# Redesigning an antibody Fv against the PksJ carrier domain

The starting design is an antibody Fv set against a largely helical surface of a carrier domain from the Bacillus subtilis polyketide synthase PksJ.

Target sequence: SSLEASLSNMVSAILKVNSEDIDVNTELSEYGFDSVTFTVFTNKINEEFQLELTPTIFFEYGSLHSLAEYLTVEH

Starting design: VH: EVQLVQSGAEVKKPGASVKVSCKASGYTFRAHMIHWVRQAPGQGLEWIGGILPLNGKTYYRRKFQGRVTMTADTSTSTVYMELSSLRSEDTAVYYCARRPDIEERPGIPFAYWGQGTLVTVSS VL: DVQVTQSPSSLSASVGDRVTITCRSSQSLLFGLDLNLLSWYLHKPGKAPQLLIYDASNRESGVPDRFSGSGSGTDFTLTISSLQPEDFATYYCLQYRTYPLTFGQGTKVEIK

A model of the two together, with the target as the first chain:
């Protein structure tokens, strides 16, 4: 989806990898995300979509696919 | 309003299984994790695991791995927790719980609670 | 697993007393720069637990001002500034920094 594509582009910028190499179903922690990079990612999401999320969302929505579904359902 | 309504009390023999239900209402069921917490008599609170109905992802505490199965039925907005190979130490009140609605604080696990289900395991 | 240990295990107090309960974690509960992933609950027999404090210091909606939380990293405190009759209960901290989620062993607050 275009939402998953936008999220993948943000992760690509944070991890400095090609967005095509990001599997939307893989847990972000498997790509080496930690609490700092989750915070950075959350800040980018909030800026782009005008939201006020905290980075603890990744305890429930740990892959780009699950995060995209959550954002679609709730926002 | 968010409500979590659990199935009634159960009496089981050692070696049997129990399946406790938690019916949710008042929110978008599939979008929020449901967690399970128990309290055995004279003991503290113990987290068992949780499930996100959106994708069926589960997290189980290691001591329950292999004995616990959590499932979600989106058509009835109901989560189930099944515990097998029951022992007397599994006697407890079992609660389902959900995080608060505070948008900026998703992932805070236990603002809404079911009423509790007493499971008694005795010979 | 992250262990959280409460102190004291029980205490006796009178209405109007200031009560302090501590929770110590075996690992830092800091997430990112400023989030401390610890919550406090009140639990009475026959009732579901009640969330009091989240993210170490934030009071849940509807929780009276007499409840406050503080601390960071590994050391956390719940304070009840003036104990009321309805506050006699068992209190639990919960760390949610990492799975598995783990509760403290509880602190029973009894009437003196």
């Amino acid at each position: 989806s275009s939402l998953e594509a936008s999220l993948s582009n943000m992760v690509s910028a944070i991890l400095k990898v090609n967005s095509e190499d990001i599997d939307v179903n893989t847990e972000l922690s498997e790509y080496g995300f930690d609490s700092v990079t989750f915070t950075v990612f959350t800040n980018k999401i909030n800026e782009e979509f005008q939201l006020e999320l905290t980075p603890t969302i990744f305890f429930e929505y740990g892959s780009l696919h699950s995060l995209a579904e959550y954002l679609t359902v709730e926002h | 309003e968010v409500q979590l309504v659990q199935s009634g009390a159960e009496v089981k023999k050692p070696g049997a299984s129990v399946k406790v239900s938690c019916k949710a209402s008042g929110y978008t069921f599939r979008a929020h994790m449901i967690h399970w917490v128990r309290q055995a008599p004279g003991q503290g609170l113990e987290w068992i695991g949780g499930i996100l109905p959106l994708n069926g992802k589960t997290y189980y505490r290691r001591k329950f791995q292999g004995r616990v199965t959590m499932t979600a039925d989106t058509s009835t907005s109901t989560v189930y927790m099944e515990l097998s190979s029951l022992r007397s130490e599994d006697t407890a009140v079992y609660y389902c719980a959900r995080r608060p609605d505070i948008e900026e604080r998703p992932g805070i696990p236990f603002a809404y609670w079911g009423q509790g289900t007493l499971v008694t395991v005795s010979s | 697993d992250v262990q959280v240990t409460q102190s004291p295990s029980s205490l006796s107090a009178s209405v109007g007393d200031r009560v302090t309960i501590t929770c110590r974690s075996s690992q830092s509960l800091l997430f990112g720069l400023d989030l401390n992933l610890l919550s406090w609950y009140l639990h009475k027999p026959g009732k579901a637990p009640q969330l009091l404090i989240y993210d170490a210091s934030n009071r849940e909606s509807g929780v009276p001002d007499r409840f406050s939380g503080s601390g960071s990293g590994t050391d956390f405190t719940l304070t009840i500034s003036s104990l009321q009759p309805e506050d006699f209960a068992t209190y639990y901290c919960l760390q949610y920094r990492t799975y598995p989620l783990t509760f403290g062993q509880g602190t029973k607050v009894e009437i003196k």

Nothing here rests on measurement; every structure and outcome is predicted. Numbering runs sequentially along each chain rather than by an antibody scheme. Binder residues carry the prefix VH or VL, and unprefixed residues belong to the target.

VL F31, VL L35 and VL L37 cover a mostly nonpolar patch comprising target F38, P55, T56 and F59. VH M33 and VH L52 rest against E60, while VH R99 forms a salt bridge with E60 and a hydrogen bond to Y61. The rest of CDR-H3 runs past E52, T54 and I57. This design is the first baseline, and any variant that improves on the baseline replaces it.

## Round 1: VL F31S, VL L37Q, VL Y96F

This variant will presumably bind far more weakly than the baseline. VL F31 and VL L37 originally flank target F59, and polar replacements plausibly strip away that nonpolar cover. No reliable pose emerges, so the new contacts are unknown.

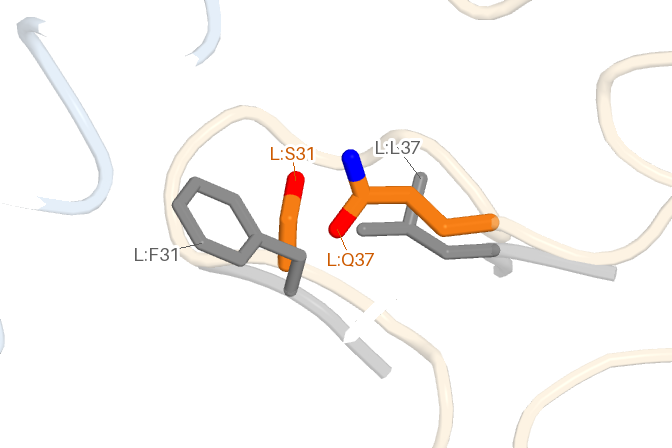
VL F31S and VL L37Q, with the old binder laid onto the new pose, old side chains gray and new ones orange; target residues, blue elsewhere, are too distant to draw. Only one of the repeated predictions is pictured each time, with dashes for its possible hydrogen bonds; the text follows the consensus of the predictions, so the two can differ.

## Round 2: VH R105T, VH P106L, VL R97L

With these mutations, the binder is predicted to be a much weaker hit than the baseline. Beforehand, VH R105 lies against T54 and VH P106 against I57, while VL R97 only grazes S35 and F59. Losing proline may loosen CDR-H3, but the variant's placement is too uncertain to tell.

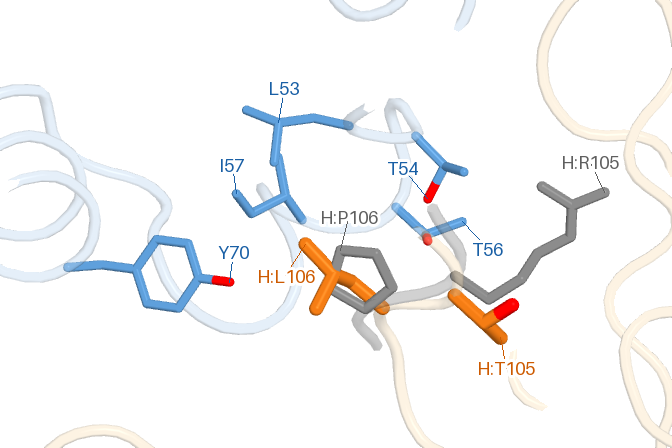
VH P106L and VH R105T beside target L53, T54, T56, I57 and Y70.

## Round 3: VH M33R, VH L54H, VH G107N

Computed affinity after these mutations stands far below that of the baseline. VH M33 and VH G107 both make backbone hydrogen bonds to E60 in the baseline, and VH L54 touches E69. The variant has no dependable pose, and crowding around E60 is one possible cause.

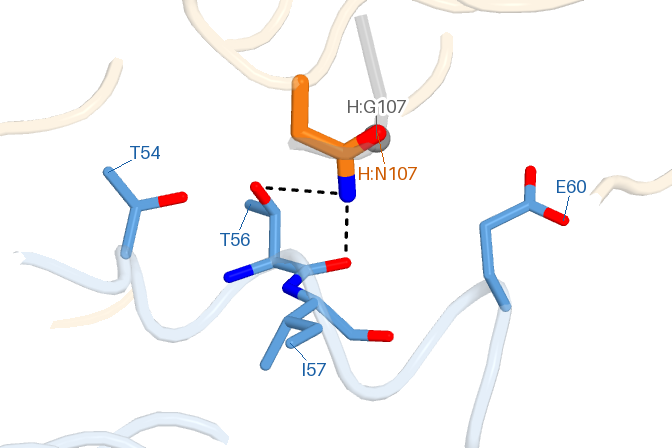
VH G107N near target T54, T56, I57 and E60.

## Round 4: VH A31V

The VH A31V variant is predicted to be a stronger binder than the baseline. Valine keeps the backbone hydrogen bond to Y61, and its extra methyl groups reach Y70 and V73. This nonpolar packing apparently outweighs the loss of backbone hydrogen bonds from VH E104 to T54 and from VH G107 to E60. The mutation is carried forward.

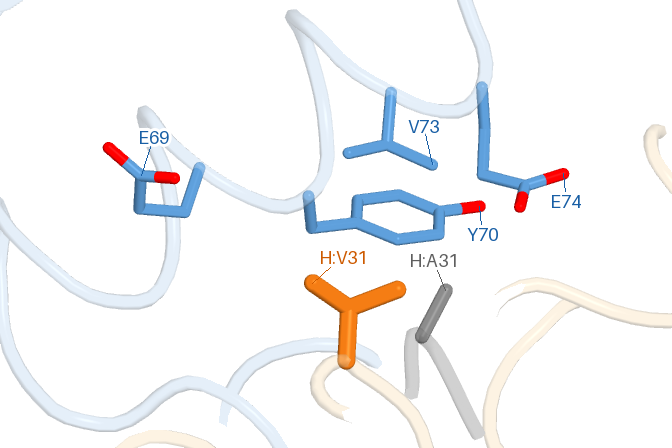
VH A31V beside target E69, Y70, V73 and E74.

## Round 5: VH T28F, VH H32N, VH E103M

These mutations are expected to strongly disfavor complex formation relative to the new baseline. There, VH T28 rests on V73, while VH H32 and VH E103 merely brush the target. Phenylalanine may be too bulky beside V73, though no trustworthy pose confirms this.

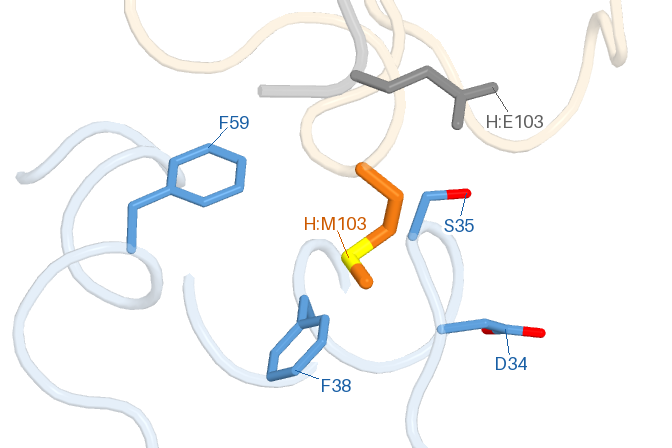
VH E103M with target D34, S35, F38 and F59, the old binder laid onto the new pose.

## Round 6: VH R30I, VH V31Y, VL F31D

This variant's predicted affinity sinks far below the baseline. It gives up the salt bridge from VH R30 to E69, enlarges the valine facing Y70 and V73, and puts a charge where VL F31 meets F38 and F59. Any of these could hurt, and the new arrangement is unresolved.

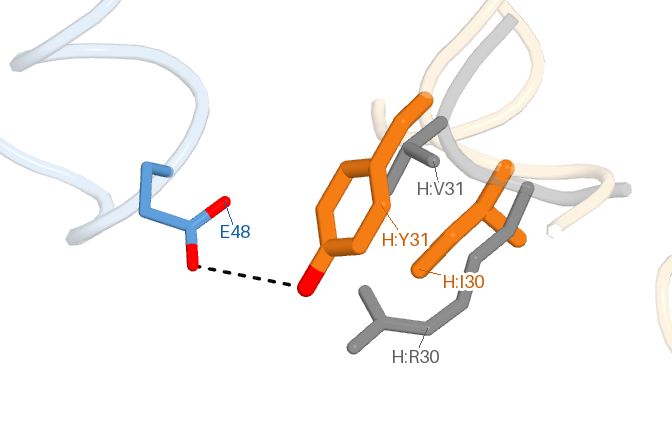
VH V31Y and VH R30I with target E48, the old binder laid onto the new pose.

## Round 7: VH G107Q

The VH G107Q variant is expected to show weaker binding than the baseline. Glycine only skims T56, whereas glutamine packs against I57. However, VH R99 loses its packing with E60 and its hydrogen bond to Y61, and VL Y99 loses its bond to the F59 backbone. Making room for a side chain seems to shift the wider interface.

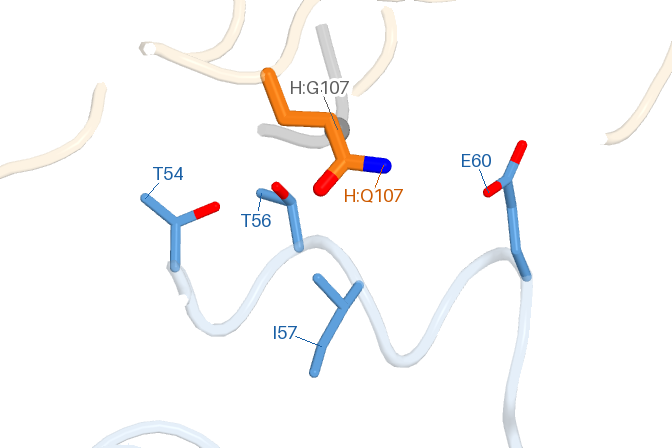
VH G107Q with target T54, T56, I57 and E60, the old binder laid onto the new pose.

## Round 8: VH V31M, VH M33N, VL Y99W

The binder with these mutations is modelled as a weaker hit than the baseline. VH M31 extends its packing to Y61 and E69, and VH N33 adds hydrogen bonds to E60. Yet VL W99 lacks tyrosine's bond to the F59 backbone, VL F31 leaves F38, and VH T28 leaves V73. The local gains apparently fail to repay these losses.

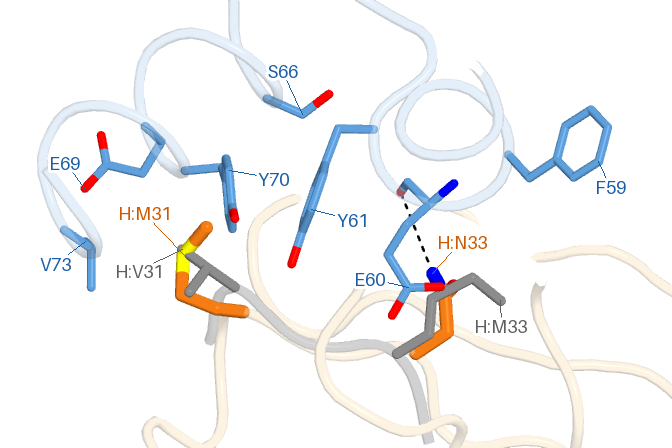
VH V31M and VH M33N among target E60, Y61, E69, Y70 and V73.

## Round 9: VH L54G, VH E103Y, VL L35Q

Predicted affinity after these mutations stands far below that of the baseline. VH L54 normally contacts S66 and E69, VL L35 covers P55, and VH E103 is scarcely engaged. Removing both leucines probably costs packing, but without a credible pose the tyrosine's part is unknown.

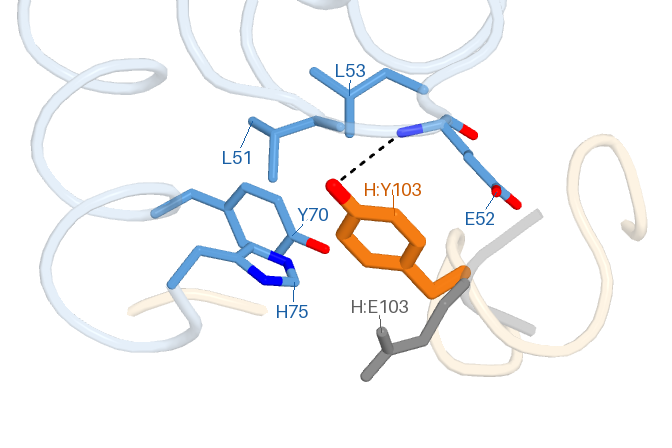
VH E103Y near target L51, E52, L53, Y70 and H75.

## Round 10: VH M33V, VL L35F, VL Y96F

This variant is computed to be a weaker binder than the baseline. VL F35 adds T54 to its contact with P55, and VL F96 settles against F59. Meanwhile, VH V33 still touches E60 but drops the backbone hydrogen bond, and VH R99 loses its polar links to E60 and Y61. Disturbance around E60 may outweigh the aromatic gains.

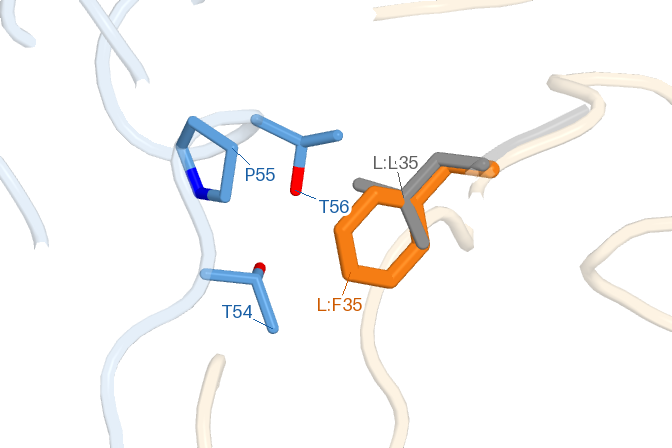
VL L35F beside target T54, P55 and T56.

## Round 11: VH R99Q, VH R105S, VH G107L

These mutations are predicted to disfavor complex formation sharply compared with the baseline. Glutamine cannot reproduce the salt bridge from VH R99 to E60, and leucine adds bulk where VH G107 skims T56. VH R105 has only a glancing contact with T54 to lose. No convincing pose is available to separate these effects.

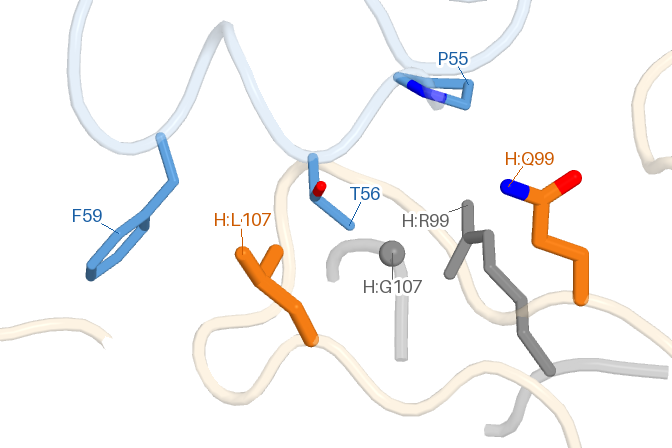
VH R99Q and VH G107L with target P55, T56 and F59, the old binder laid onto the new pose.

## Round 12: VH I102P, VH E103L, VH P106S

This variant's modelled affinity rises above the baseline. The original residues make little or no steady contact. Now VH P102 packs against I57 and Y70, and VH S106 against T54. VH L103 nestles among L51, L53, Y70 and E74, and both its backbone and VH D101 hydrogen-bond to Y70.

Leucine plausibly suits this largely nonpolar patch better than glutamate, and relocating the proline may shape the loop to reach it. The gain comes despite losing the bond from VH R99 to Y61. All three mutations are carried forward and share the credit.

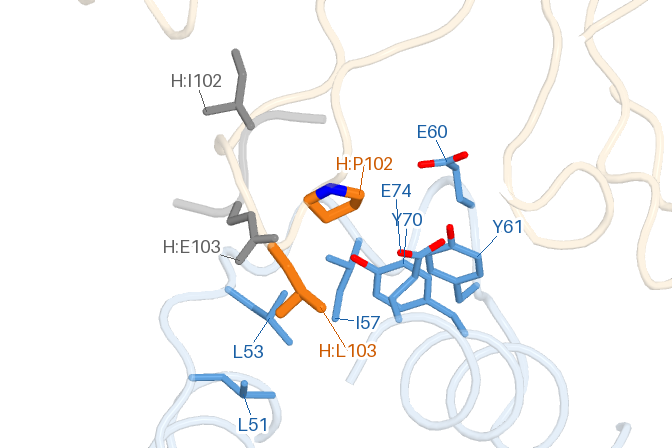
VH E103L and VH I102P among target L51, L53, I57, Y70 and E74.

## Round 13: VH D101E, VH S106G, VL F31G

This variant is expected to bind far more weakly than the new baseline. The glycines remove side chains that meet T54 and the patch around F38 and F59, while lengthening VH D101 may upset its bond to Y70. These remain inferences because the variant cannot be placed reliably.

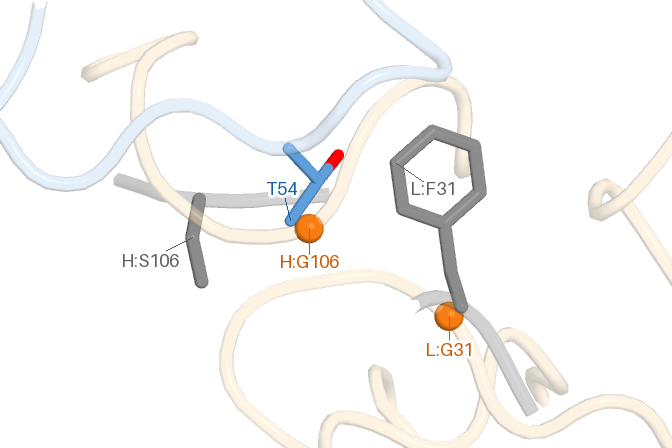
VL F31G and VH S106G with target T54, the old binder laid onto the new pose.

## Round 14: VH T28N, VH H32Y, VH K57V

With these mutations, the binder is predicted to be a much weaker hit than the baseline. VH N28 still meets V73, VH Y32 trades a hydrogen bond to E74 for packing, and VH V57 gives up a faint contact with E27. VH M33 also loses its backbone bond to E60. Such modest changes do not fully explain the large drop.

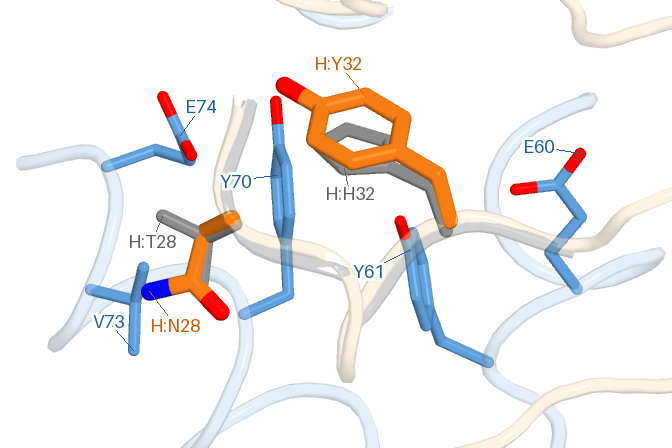
VH H32Y and VH T28N near target E60, Y61, Y70, V73 and E74.

## Round 15: VH K57Y, VH L103G, VL G32H

Computed affinity after these mutations stands far below that of the baseline. VH Y57, like the lysine, hardly reaches E27. VL H32 exchanges a backbone bond to S35 for contacts with V36 and T39, and VL F31 leaves F38. VH G103 forfeits leucine's packing, and VH D101 loses its bond to Y70. Uncovering L51 and L53 probably contributes to the decline.

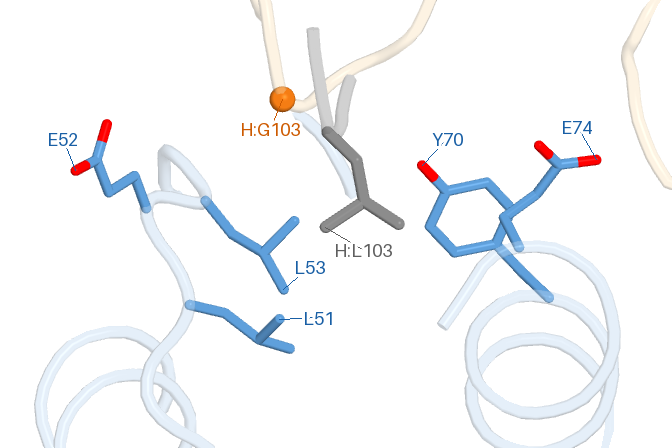
VH L103G beside target L51, E52, L53, Y70 and E74.

## Round 16: VH G56D, VH A111I, VL T98N

This variant is predicted to be a stronger binder than the baseline. None of these positions holds a steady target contact before or after, and VH R99 even loses its salt bridge to E60. The contacts therefore do not explain the gain, although an indirect effect on loop shape is possible. All three mutations are kept.

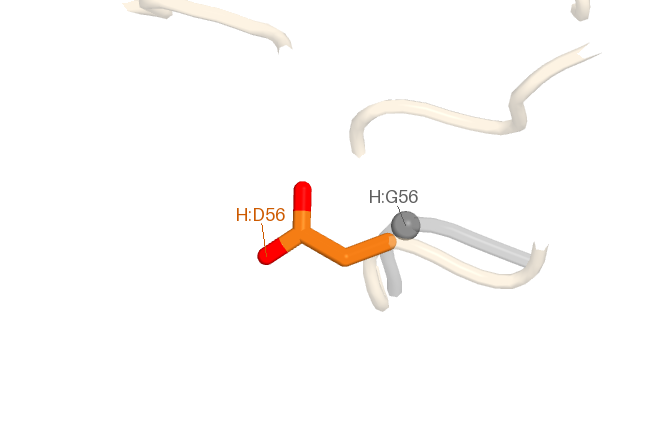
VH G56D, with no target residue close enough to draw.

## The resulting design

The round 16 variant is the best overall, with a confidently modelled interface and far better predicted binding than the start. It carries VH A31V, VH G56D, VH I102P, VH E103L, VH P106S, VH A111I and VL T98N.

Final design: VH: EVQLVQSGAEVKKPGASVKVSCKASGYTFRVHMIHWVRQAPGQGLEWIGGILPLNDKTYYRRKFQGRVTMTADTSTSTVYMELSSLRSEDTAVYYCARRPDPLERSGIPFIYWGQGTLVTVSS VL: DVQVTQSPSSLSASVGDRVTITCRSSQSLLFGLDLNLLSWYLHKPGKAPQLLIYDASNRESGVPDRFSGSGSGTDFTLTISSLQPEDFATYYCLQYRNYPLTFGQGTKVEIK

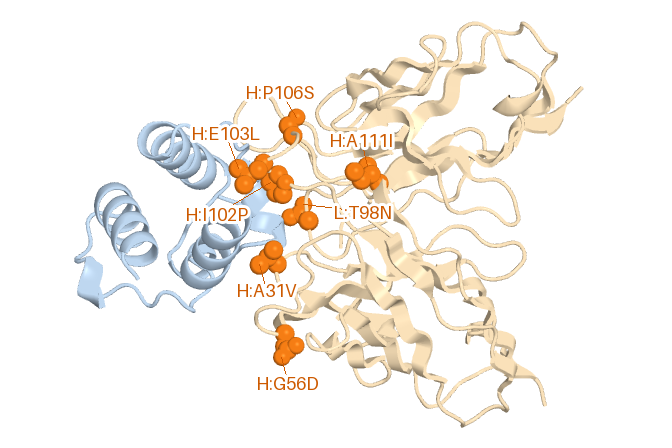
The final complex, with the target pale blue, the binder pale orange and side chains that differ from the start as orange spheres.

## What this target wants from a binder

The predictions favor moderately sized nonpolar side chains around target Y70. VH V31, against Y70 and V73, is the only gain isolated by a single mutation. VH P102 and VH L103, introduced with VH S106, extend that cover to I57, L51 and L53, while VH D101 hydrogen-bonds to Y70.

The favored designs also retain aromatic VL F31 and aliphatic VL L35 and VL L37 over the patch formed by F38, P55 and F59, with VL Y99 bonding to the F59 backbone. VH M33 and VH R99 pack against E60, although the arginine's salt bridge and hydrogen bond appear dispensable. VH L52 covers Y61, and VH L54 and positively charged VH R30 meet E69.

The predictions argue against enlarging VH G107, where glutamine alone is detrimental. On the less direct evidence of combined mutations, they also disfavor small or polar replacements for VL F31 and the contacting leucines, substitutions at VH M33, and added bulk that wins a local contact while displacing established ones.